# Mutating a minibinder against a CesT family chaperone

The target is a CesT family type III secretion system chaperone from *Succinivibrio*.

Target sequence: MKADELLNELSKVLGIELAFDEDNNCIVMIEDKYSLCIRKDDENDRIILLGNIADELPDPVDYSLVTDLLDFGLAPVLTGGPAVGRDPVSGILTAWAFVQTKNITSKDFIEAVKKFIEFQIVITERIAGNVEEEGNNDFENLGLLNS

Starting binder: NKLVAVFKSKNPLAFLLFLLQIIHFFSLFGGKEKEVLVEMEDKEPKKFKLKREVDENGETWFTLEDEDGNFKLEVSQKDLRKKMKKVRKALKKQ

Co-folded model of the target and the binder:
């Protein structure tokens, strides 16, 4: 299914009209807080997802947070799940993922976007300190890591 | 070369945060200028011009200005994080 058709199906689910611009981007705000950028990359048969996470790492930073974020850094290669990056210029933390579009169904695409937003929310709350550290496997339970 | 963004909320602080996040996404993609179209619920889309400029000191600046000249947002790439943090704090207090 083509990227434009996939975005159109997502539009129906969200109840808003979405379209890729001439630079292949579409940006939407979710719940007054989370911005999602959806980027078409037809040259590589993929859609790129970008989502805001946090304005900065906490100071002081908890070592377990750093190791969790680094662990996610391999997820795109190992599981296809999303990762977190830090913009070296601004310091802003951003979630990212690639969604393979070759032979993807609209239902699988919509599920991938939904799971990405869930990851975006959970990591944002983790960084804000709203999630308990002890025995917490929320990152492993995020569907975006195993879709 | 027009960036399309969709804003569904009616909260003016959330709108300001969204504009800053658009600037951030623009900073990641590169380019010197872009027309931004913000589609809103129950209103005409609002158009902005988004520009990237480098000053004499090598510092990168972003300017977002509406078509009517009624709104202008200027921010350096270094200060973008601080402005987003400030707006996000104000949004939390609501």
């Amino acid at each position: 299914m083509k990227a434009d058709e996939l975005l159109n199906e997502l539009s129906k689910v969200l109840g808003i009209e979405l379209a890729f611009d001439e630079d292949n981007n579409c940006i939407v705000m979710i719940e007054d807080k989370y911005s999602l950028c959806i980027r078409k990359d037809d040259e590589n048969d993929r859609i790129i997802l970008l989502g805001n996470i946090a304005d900065e790492l906490p100071d002081p930073v908890d070592y377990s947070l750093v190791t969790d974020l680094l662990d996610f850094g391999l997820a795109p290669v190992l599981t296809g799940g999303p990762a977190v990056g830090r913009d070296p210029v601004s310091g802003i933390l951003t979630a990212w993922a690639f969604v393979q579009t070759k032979n993807i169904t609209s239902k699988d695409f919509i599920e991938a976007v939904k799971k990405f937003i869930e990851f975006q929310i959970v990591i944002t709350e983790r960084i804000a300190g709203n999630v308990e550290e002890e025995g917490n496997n929320d990152f492993e339970n995020l569907g975006l890591l195993n879709s | 070369n027009k960036l399309v963004a969709v804003f569904k909320s009616k909260n003016p602080l959330a709108f300001l945060l969204f504009l800053l996040q658009i600037i951030h996404f623009f900073s990641l993609f590169g380019g010197k200028e872009k027309e931004v179209l913000v589609e809103m619920e129950d209103k005409e889309p609002k158009k902005f011009k988004l520009k990237r400029e480098v000053d004499e000191n090598g510092e990168t600046w972003f300017t977002l200005e509406d078509e009517d000249g009624n709104f202008k947002l200027e921010v350096s790439q270094k200060d973008l994080r601080k402005k987003m943090k400030k707006v996000r704090k104000a949004l939390k207090k609501q």

Nothing here is measured in a lab: every structure and outcome is a computer prediction.

## 1. F29E + M84D + K85N

F29E + M84D + K85N: a worse binder, by prediction. In the starting design, loop residue F29 rests against target N25, C37, R39 and L50. In helix 2, M84 grazes target D55 and I92, and K85 forms a salt bridge with target E56. The variant has no reliable bound structure, so its contacts cannot be read. Losing an aromatic ring and adding negative charge near an acidic patch are both plausible causes. The start remains the incumbent.

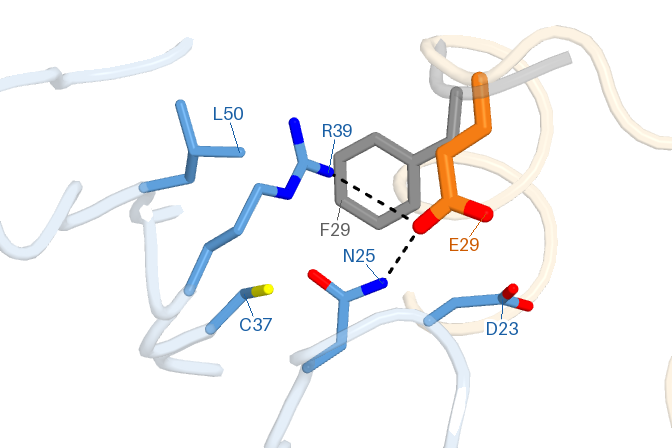
F29E beside target N25, C37, R39 and L50, with the old side chain gray, the new one orange and target residues blue. In every panel, a dashed line is a polar contact in that particular model; a bond that most other predictions lack is treated as absent in the text.

## 2. L3Y + V4T + V6I

As for L3Y + V4T + V6I, predicted binding improves. In the N-terminal loop, Y3 keeps the leucine's contact with target I27 and adds N25, while T4 gains a backbone hydrogen bond to target D21. In strand 1, I6 extends its packing from target I16 and V28 to L18, though it loses backbone pairing with M29. The broader coverage may help, but no single mutation can be credited. This becomes the incumbent.

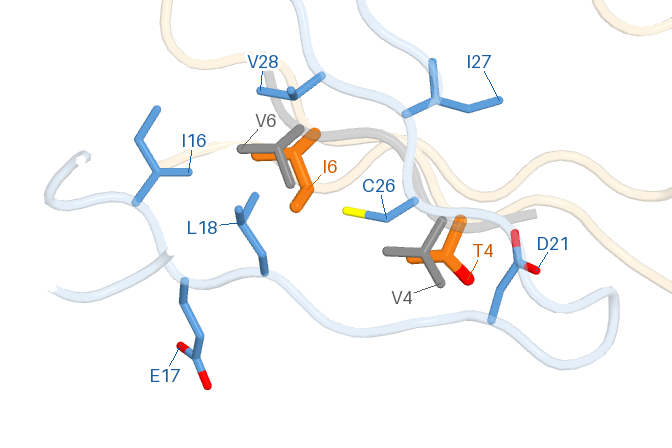
V6I and V4T near target I16, L18, D21, I27 and V28.

## 3. K2V + I6V

With K2V + I6V installed, the binder is expected to be inferior. V6 regains backbone pairing with target M29 but gives up L18. K2 only brushes target D21, E22 and D23, yet valine removes a positive charge near those acids. Either change could be responsible, and neither is kept.

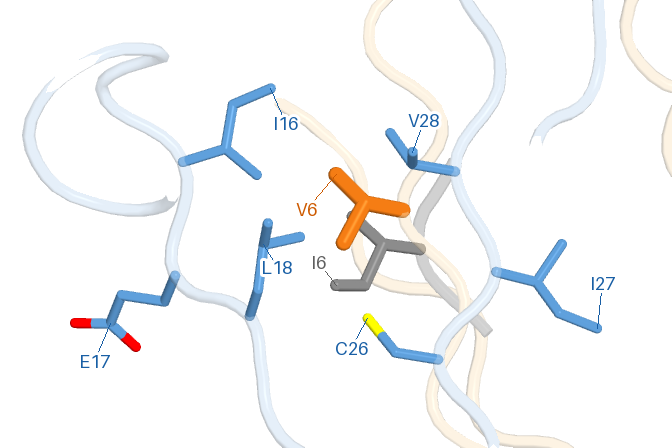
I6V among target I16, L18, I27 and V28.

## 4. R88K

R88K: essentially no change in predicted binding. Lysine preserves this helix 2 residue's salt bridge with target D55, suggesting that either positive side chain serves. The incumbent keeps R88.

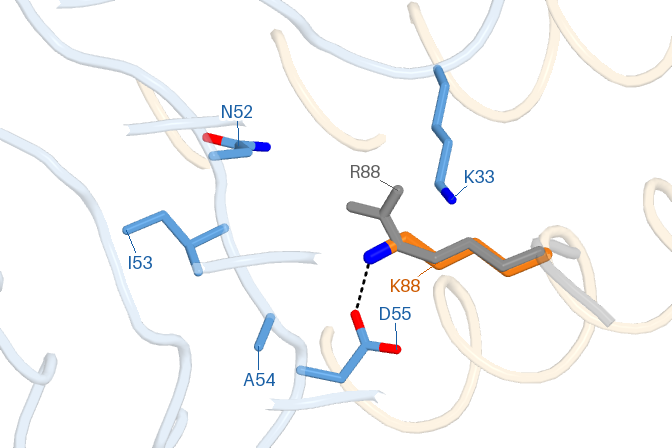
R88K beside target K33, N52 and D55.

## 5. L17Q

For L17Q, modelled binding improves. The helix 1 leucine lies against target M29, whereas glutamine just skims target K33. Elsewhere, binder I22, F25 and M84 gain contacts with target I27, G51 and I92, respectively, while a few others disappear. The local contacts do not explain the gain, although a polar residue may suit this spot near target D32 and K33. Q17 joins the incumbent.

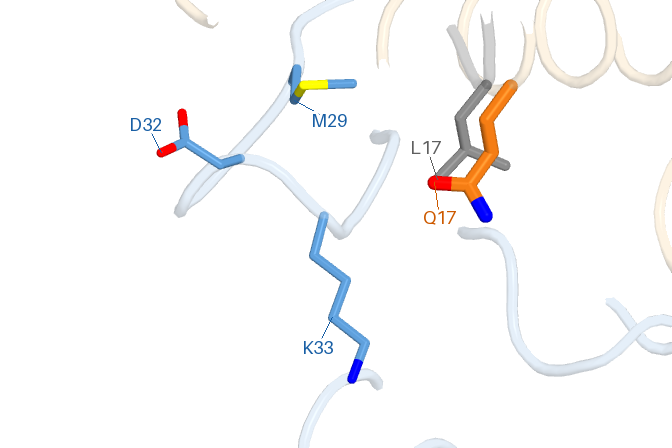
L17Q near target M29, D32 and K33.

## 6. S27A + L80D

With S27A + L80D in place, the binder is predicted to be far inferior. In helix 1, A27 loses only the serine's glancing contact with target D87. In helix 2, D80 nearly abandons the leucine's packing against target I92, and binder M84 also leaves I92. A charge facing that hydrophobic side chain is the likelier culprit, though it is not tested alone. Both mutations are dropped.

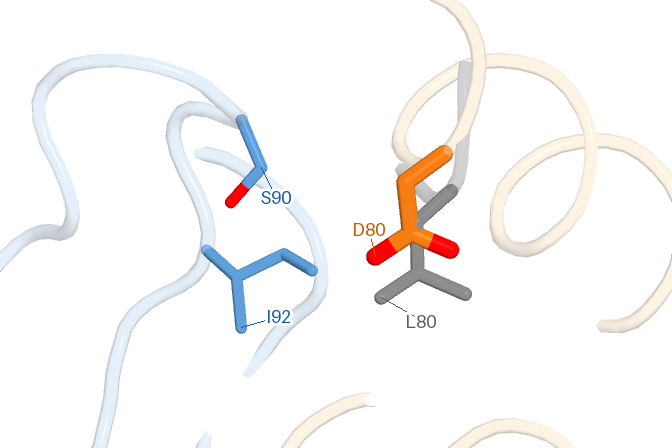
L80D next to target S90 and I92.

## 7. I6Q

I6Q: a weaker binder in the model. Glutamine retains backbone pairing with target I27 and M29, touches V28 and hydrogen-bonds to the backbone of E17. However, it loses the isoleucine's packing on target I16 and L18. The new bond apparently cannot repay that hydrophobic contact, and I6 stays.

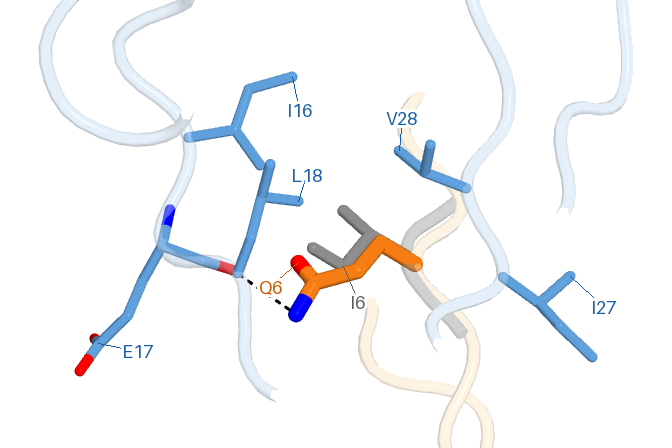
I6Q amid target I16, E17, L18 and V28.

## 8. A5L + F29Q + M84K

When it comes to A5L + F29Q + M84K, predicted binding suffers greatly. In the incumbent, strand 1 residue A5 contacts target I27, F29 covers target R39 and L50, and M84 meets target I92. The variant cannot be placed on the target with confidence and is discarded. As in variant 1, F29 and M84 both become polar, hinting that at least one needs to stay hydrophobic. Crowding by L5 could also contribute.

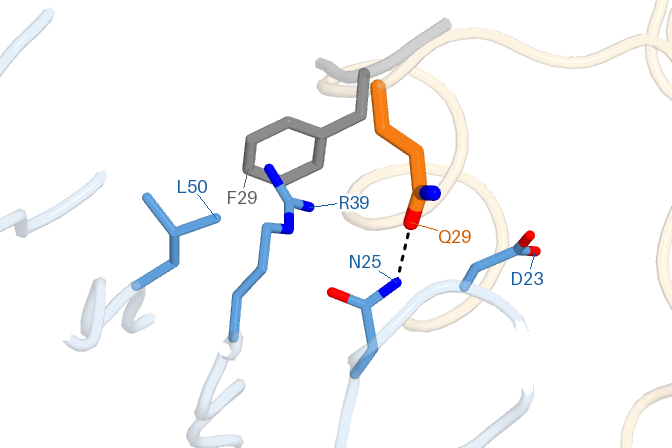
F29Q near target N25, R39 and L50.

## 9. R88L

With R88L installed, the computed binder is much poorer. The incumbent's R88 forms salt bridges with target D55 and E56, while leucine only contacts target K33. Binder R81 loses its bridge to E56 too. Since lysine is tolerated here, positive charge seems to be what matters. R88 is retained.

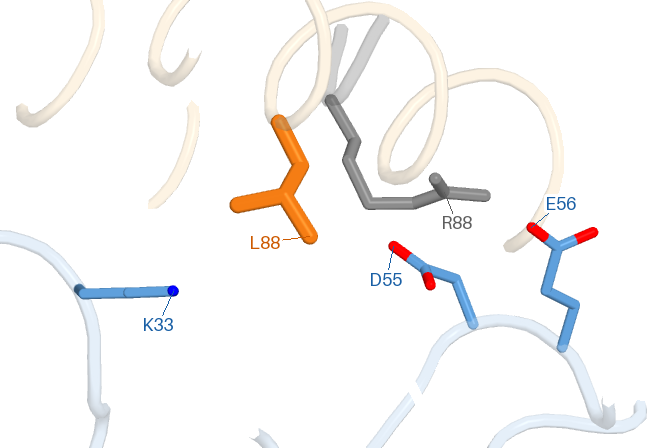
R88L with target K33, D55 and E56.

## 10. E39Y

E39Y: a far better binder, as predicted by the model. The glutamate in strand 2 makes no lasting target contact, but tyrosine reaches target I16. Binder Y3 now also packs against I16 and pairs its backbone with target E17 and A19. The new ring plausibly covers a hydrophobic spot and helps anchor the N-terminus. This is the new incumbent.

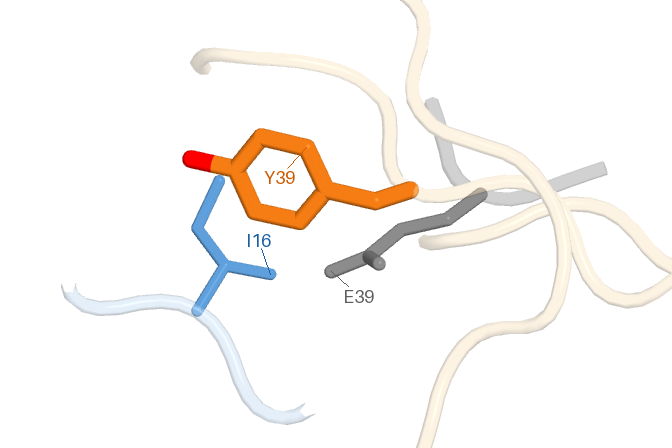
E39Y beside target I16.

## 11. I6V + Q77M

In the case of I6V + Q77M, predicted binding improves. V6 lets go of target L18 but keeps I16, V28 and its backbone pairing. In helix 2, M77 contacts target V89 as glutamine does, with a more hydrophobic side chain that may suit it better. I6V also appears in the poorer variant 3, but its partner mutation and background differ, so its own effect is unresolved. Both mutations are carried forward.

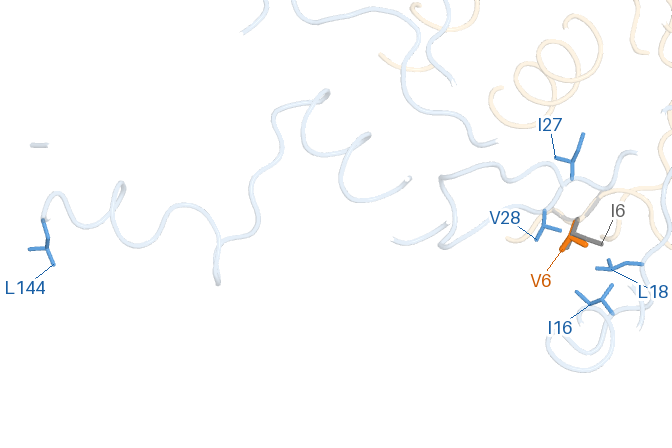
I6V with target I16, L18, I27 and V28.

## 12. S9V

With S9V introduced, the binder is expected to be far inferior. Loop residue S9 sits against target M29, whereas valine hardly reaches D32. Binder K2 loses target A19, and Y3 loses I16 and its pairing with E17. A branched side chain may fit this loop badly and shift the N-terminal segment. The incumbent stands.

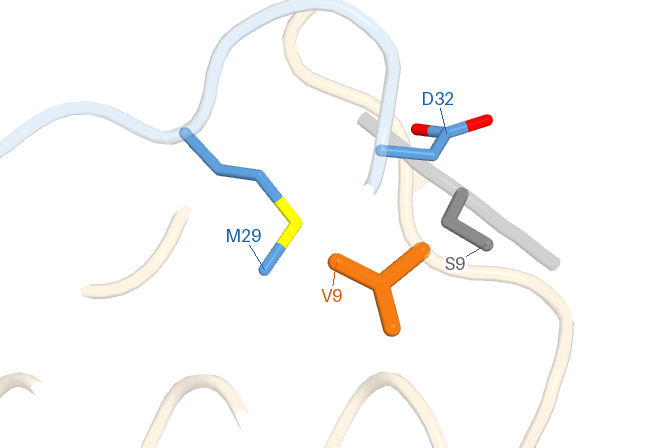
S9V near target M29 and D32.

## 13. F18L + Y39L + K85H

F18L + Y39L + K85H: weaker predicted binding. In helix 1, L18 keeps target M29 but loses I27. L39 no longer covers target I16, and H85 trades the salt bridge with target E56 for contact with D55. The same N-terminal contacts vanish as in variant 12. Each mutation removes an interaction, so the blame cannot be divided, and none is kept.

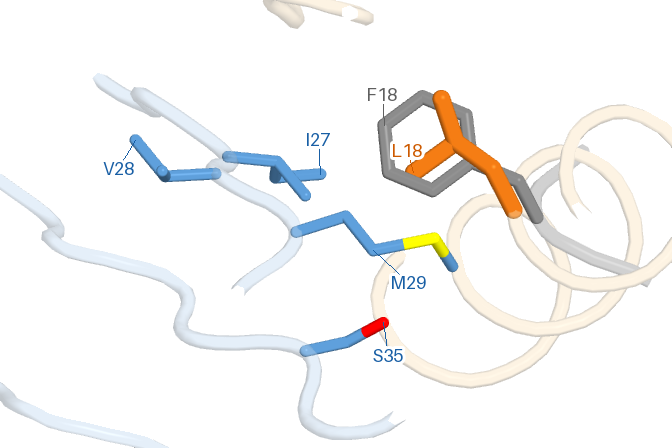
F18L facing target I27, V28, M29 and S35.

## 14. F25V

On the matter of F25V, modelled binding suffers heavily. From helix 1, F25 spans target I27, S35, C37, L50 and G51 across the sheet. Valine reaches only I27 and C37, probably leaving this surface underfilled, and the N-terminal contacts slip again. F25 stays.

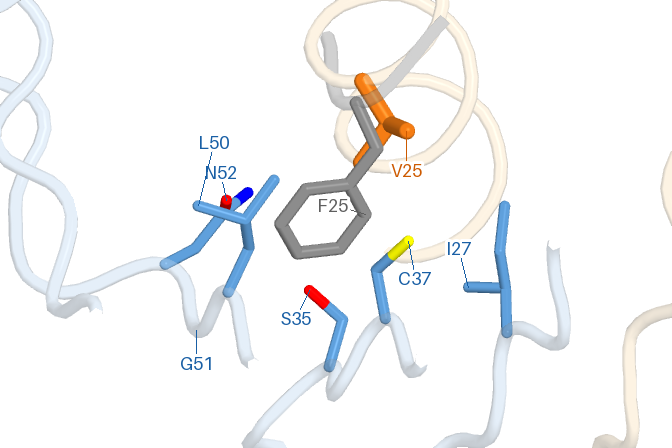
F25V over target I27, S35, C37, L50 and G51.

## 15. K43E

With K43E installed, the binder is predicted to be about equivalent. Neither side chain at this loop position makes steady contact with the target, which likely explains why reversing the charge matters so little. The incumbent is unchanged.

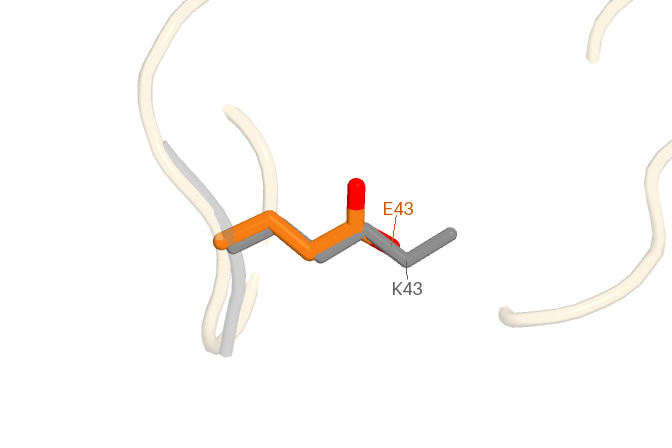
K43E, with no target residue close enough to draw.

## 16. L80W

L80W: a worse binder, computationally. Tryptophan keeps target I92 and adds D55, but binder M77 loses target V89 and binder R81 loses its packing on D55. The bulky ring may displace its helix 2 neighbours. L80 remains.

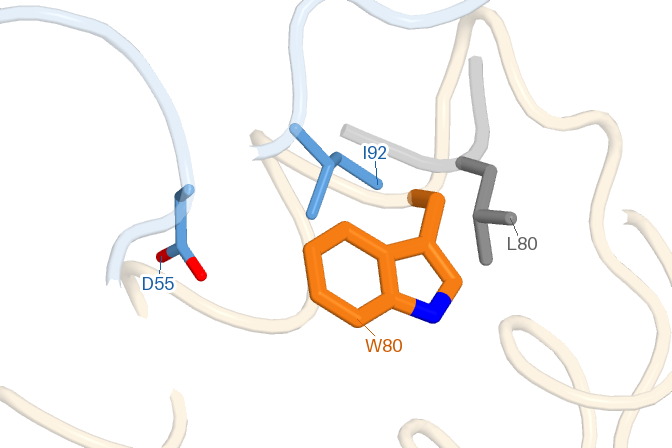
L80W beside target D55 and I92.

## 17. H24Y

As for H24Y, predicted binding is largely unaffected. In helix 1, H24 hydrogen-bonds to target D87 and packs against I92. Tyrosine touches both and bonds to target T94 instead, while binder L80 loses I92. The gains and losses appear to cancel, and the incumbent keeps H24.

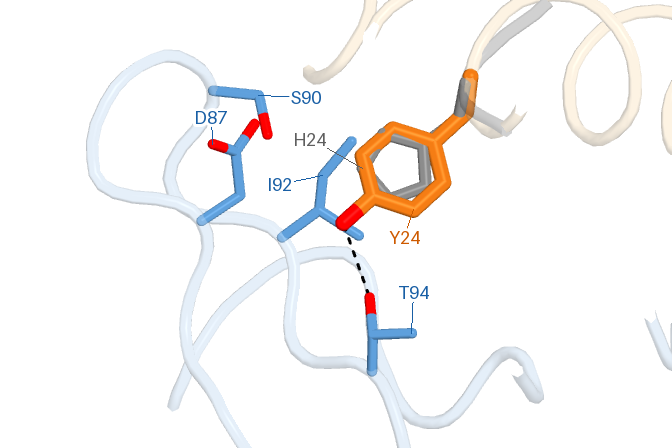
H24Y among target D87, S90, I92 and T94.

## 18. N1R + F25L

With N1R + F25L in place, the modelled binder is far inferior. N1 scarcely meets target E17, whereas R1 forms a salt bridge with target D23, and binder Y3 moves from target I16 to N25 and I27. Like valine, L25 reaches only target I27 and C37. Variant 14 suggests that losing the ring could suffice to explain the drop, though R1 may contribute. Neither is adopted.

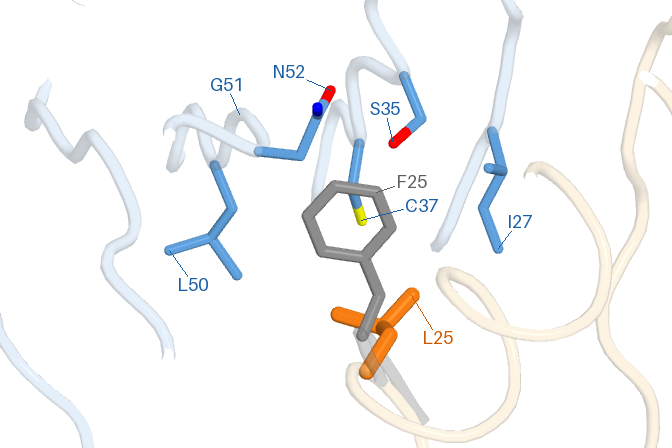
F25L over target I27, S35, C37, L50 and G51.

## The final design

The best design is variant 11, carrying L3Y + V4T + L17Q + E39Y + Q77M, with position 6 back to valine. It is predicted to bind far better than the start, with a confidently modelled interface.

Final binder: NKYTAVFKSKNPLAFLQFLLQIIHFFSLFGGKEKEVLVYMEDKEPKKFKLKREVDENGETWFTLEDEDGNFKLEVSMKDLRKKMKKVRKALKKQ

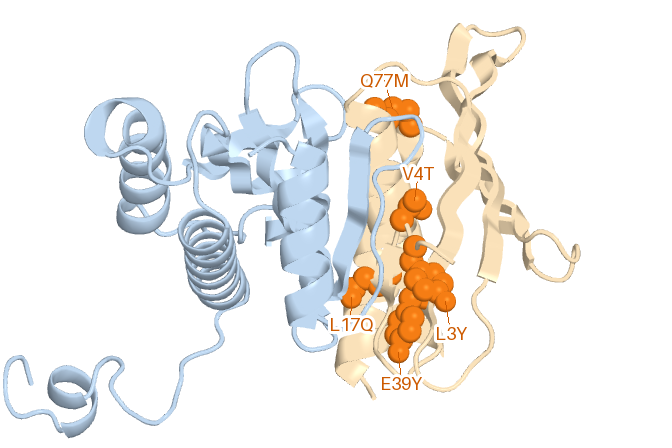
The final complex, with the target pale blue, the binder pale orange and side chains that differ from the start as orange spheres.

## What this target wants

Along the target's I27–M29 strand, the predictions favor backbone pairing with a hydrophobic valine or isoleucine at binder position 6. Beside it, they favor Y39 covering target I16, with binder Y3 paired to target E17 and A19. Binder position 9 does better with serine than valine, and position 17 with glutamine than leucine.

Across the target's sheet, they favor a large aromatic at binder position 25. F18 and F29 also look worth keeping, though neither is changed alone. Histidine and tyrosine both serve at position 24.

Around target V89 and I92, they favor moderately sized hydrophobic residues, as in binder M77, L80 and M84. Facing target D55 and E56, they favor positive charge, most clearly at binder position 88, with R81 and K85 adding salt bridges.

The changes to avoid, by these predictions, are shrinking F25, removing the charge at 88, putting tryptophan at 80, and placing polar or charged side chains against the target's hydrophobic patches.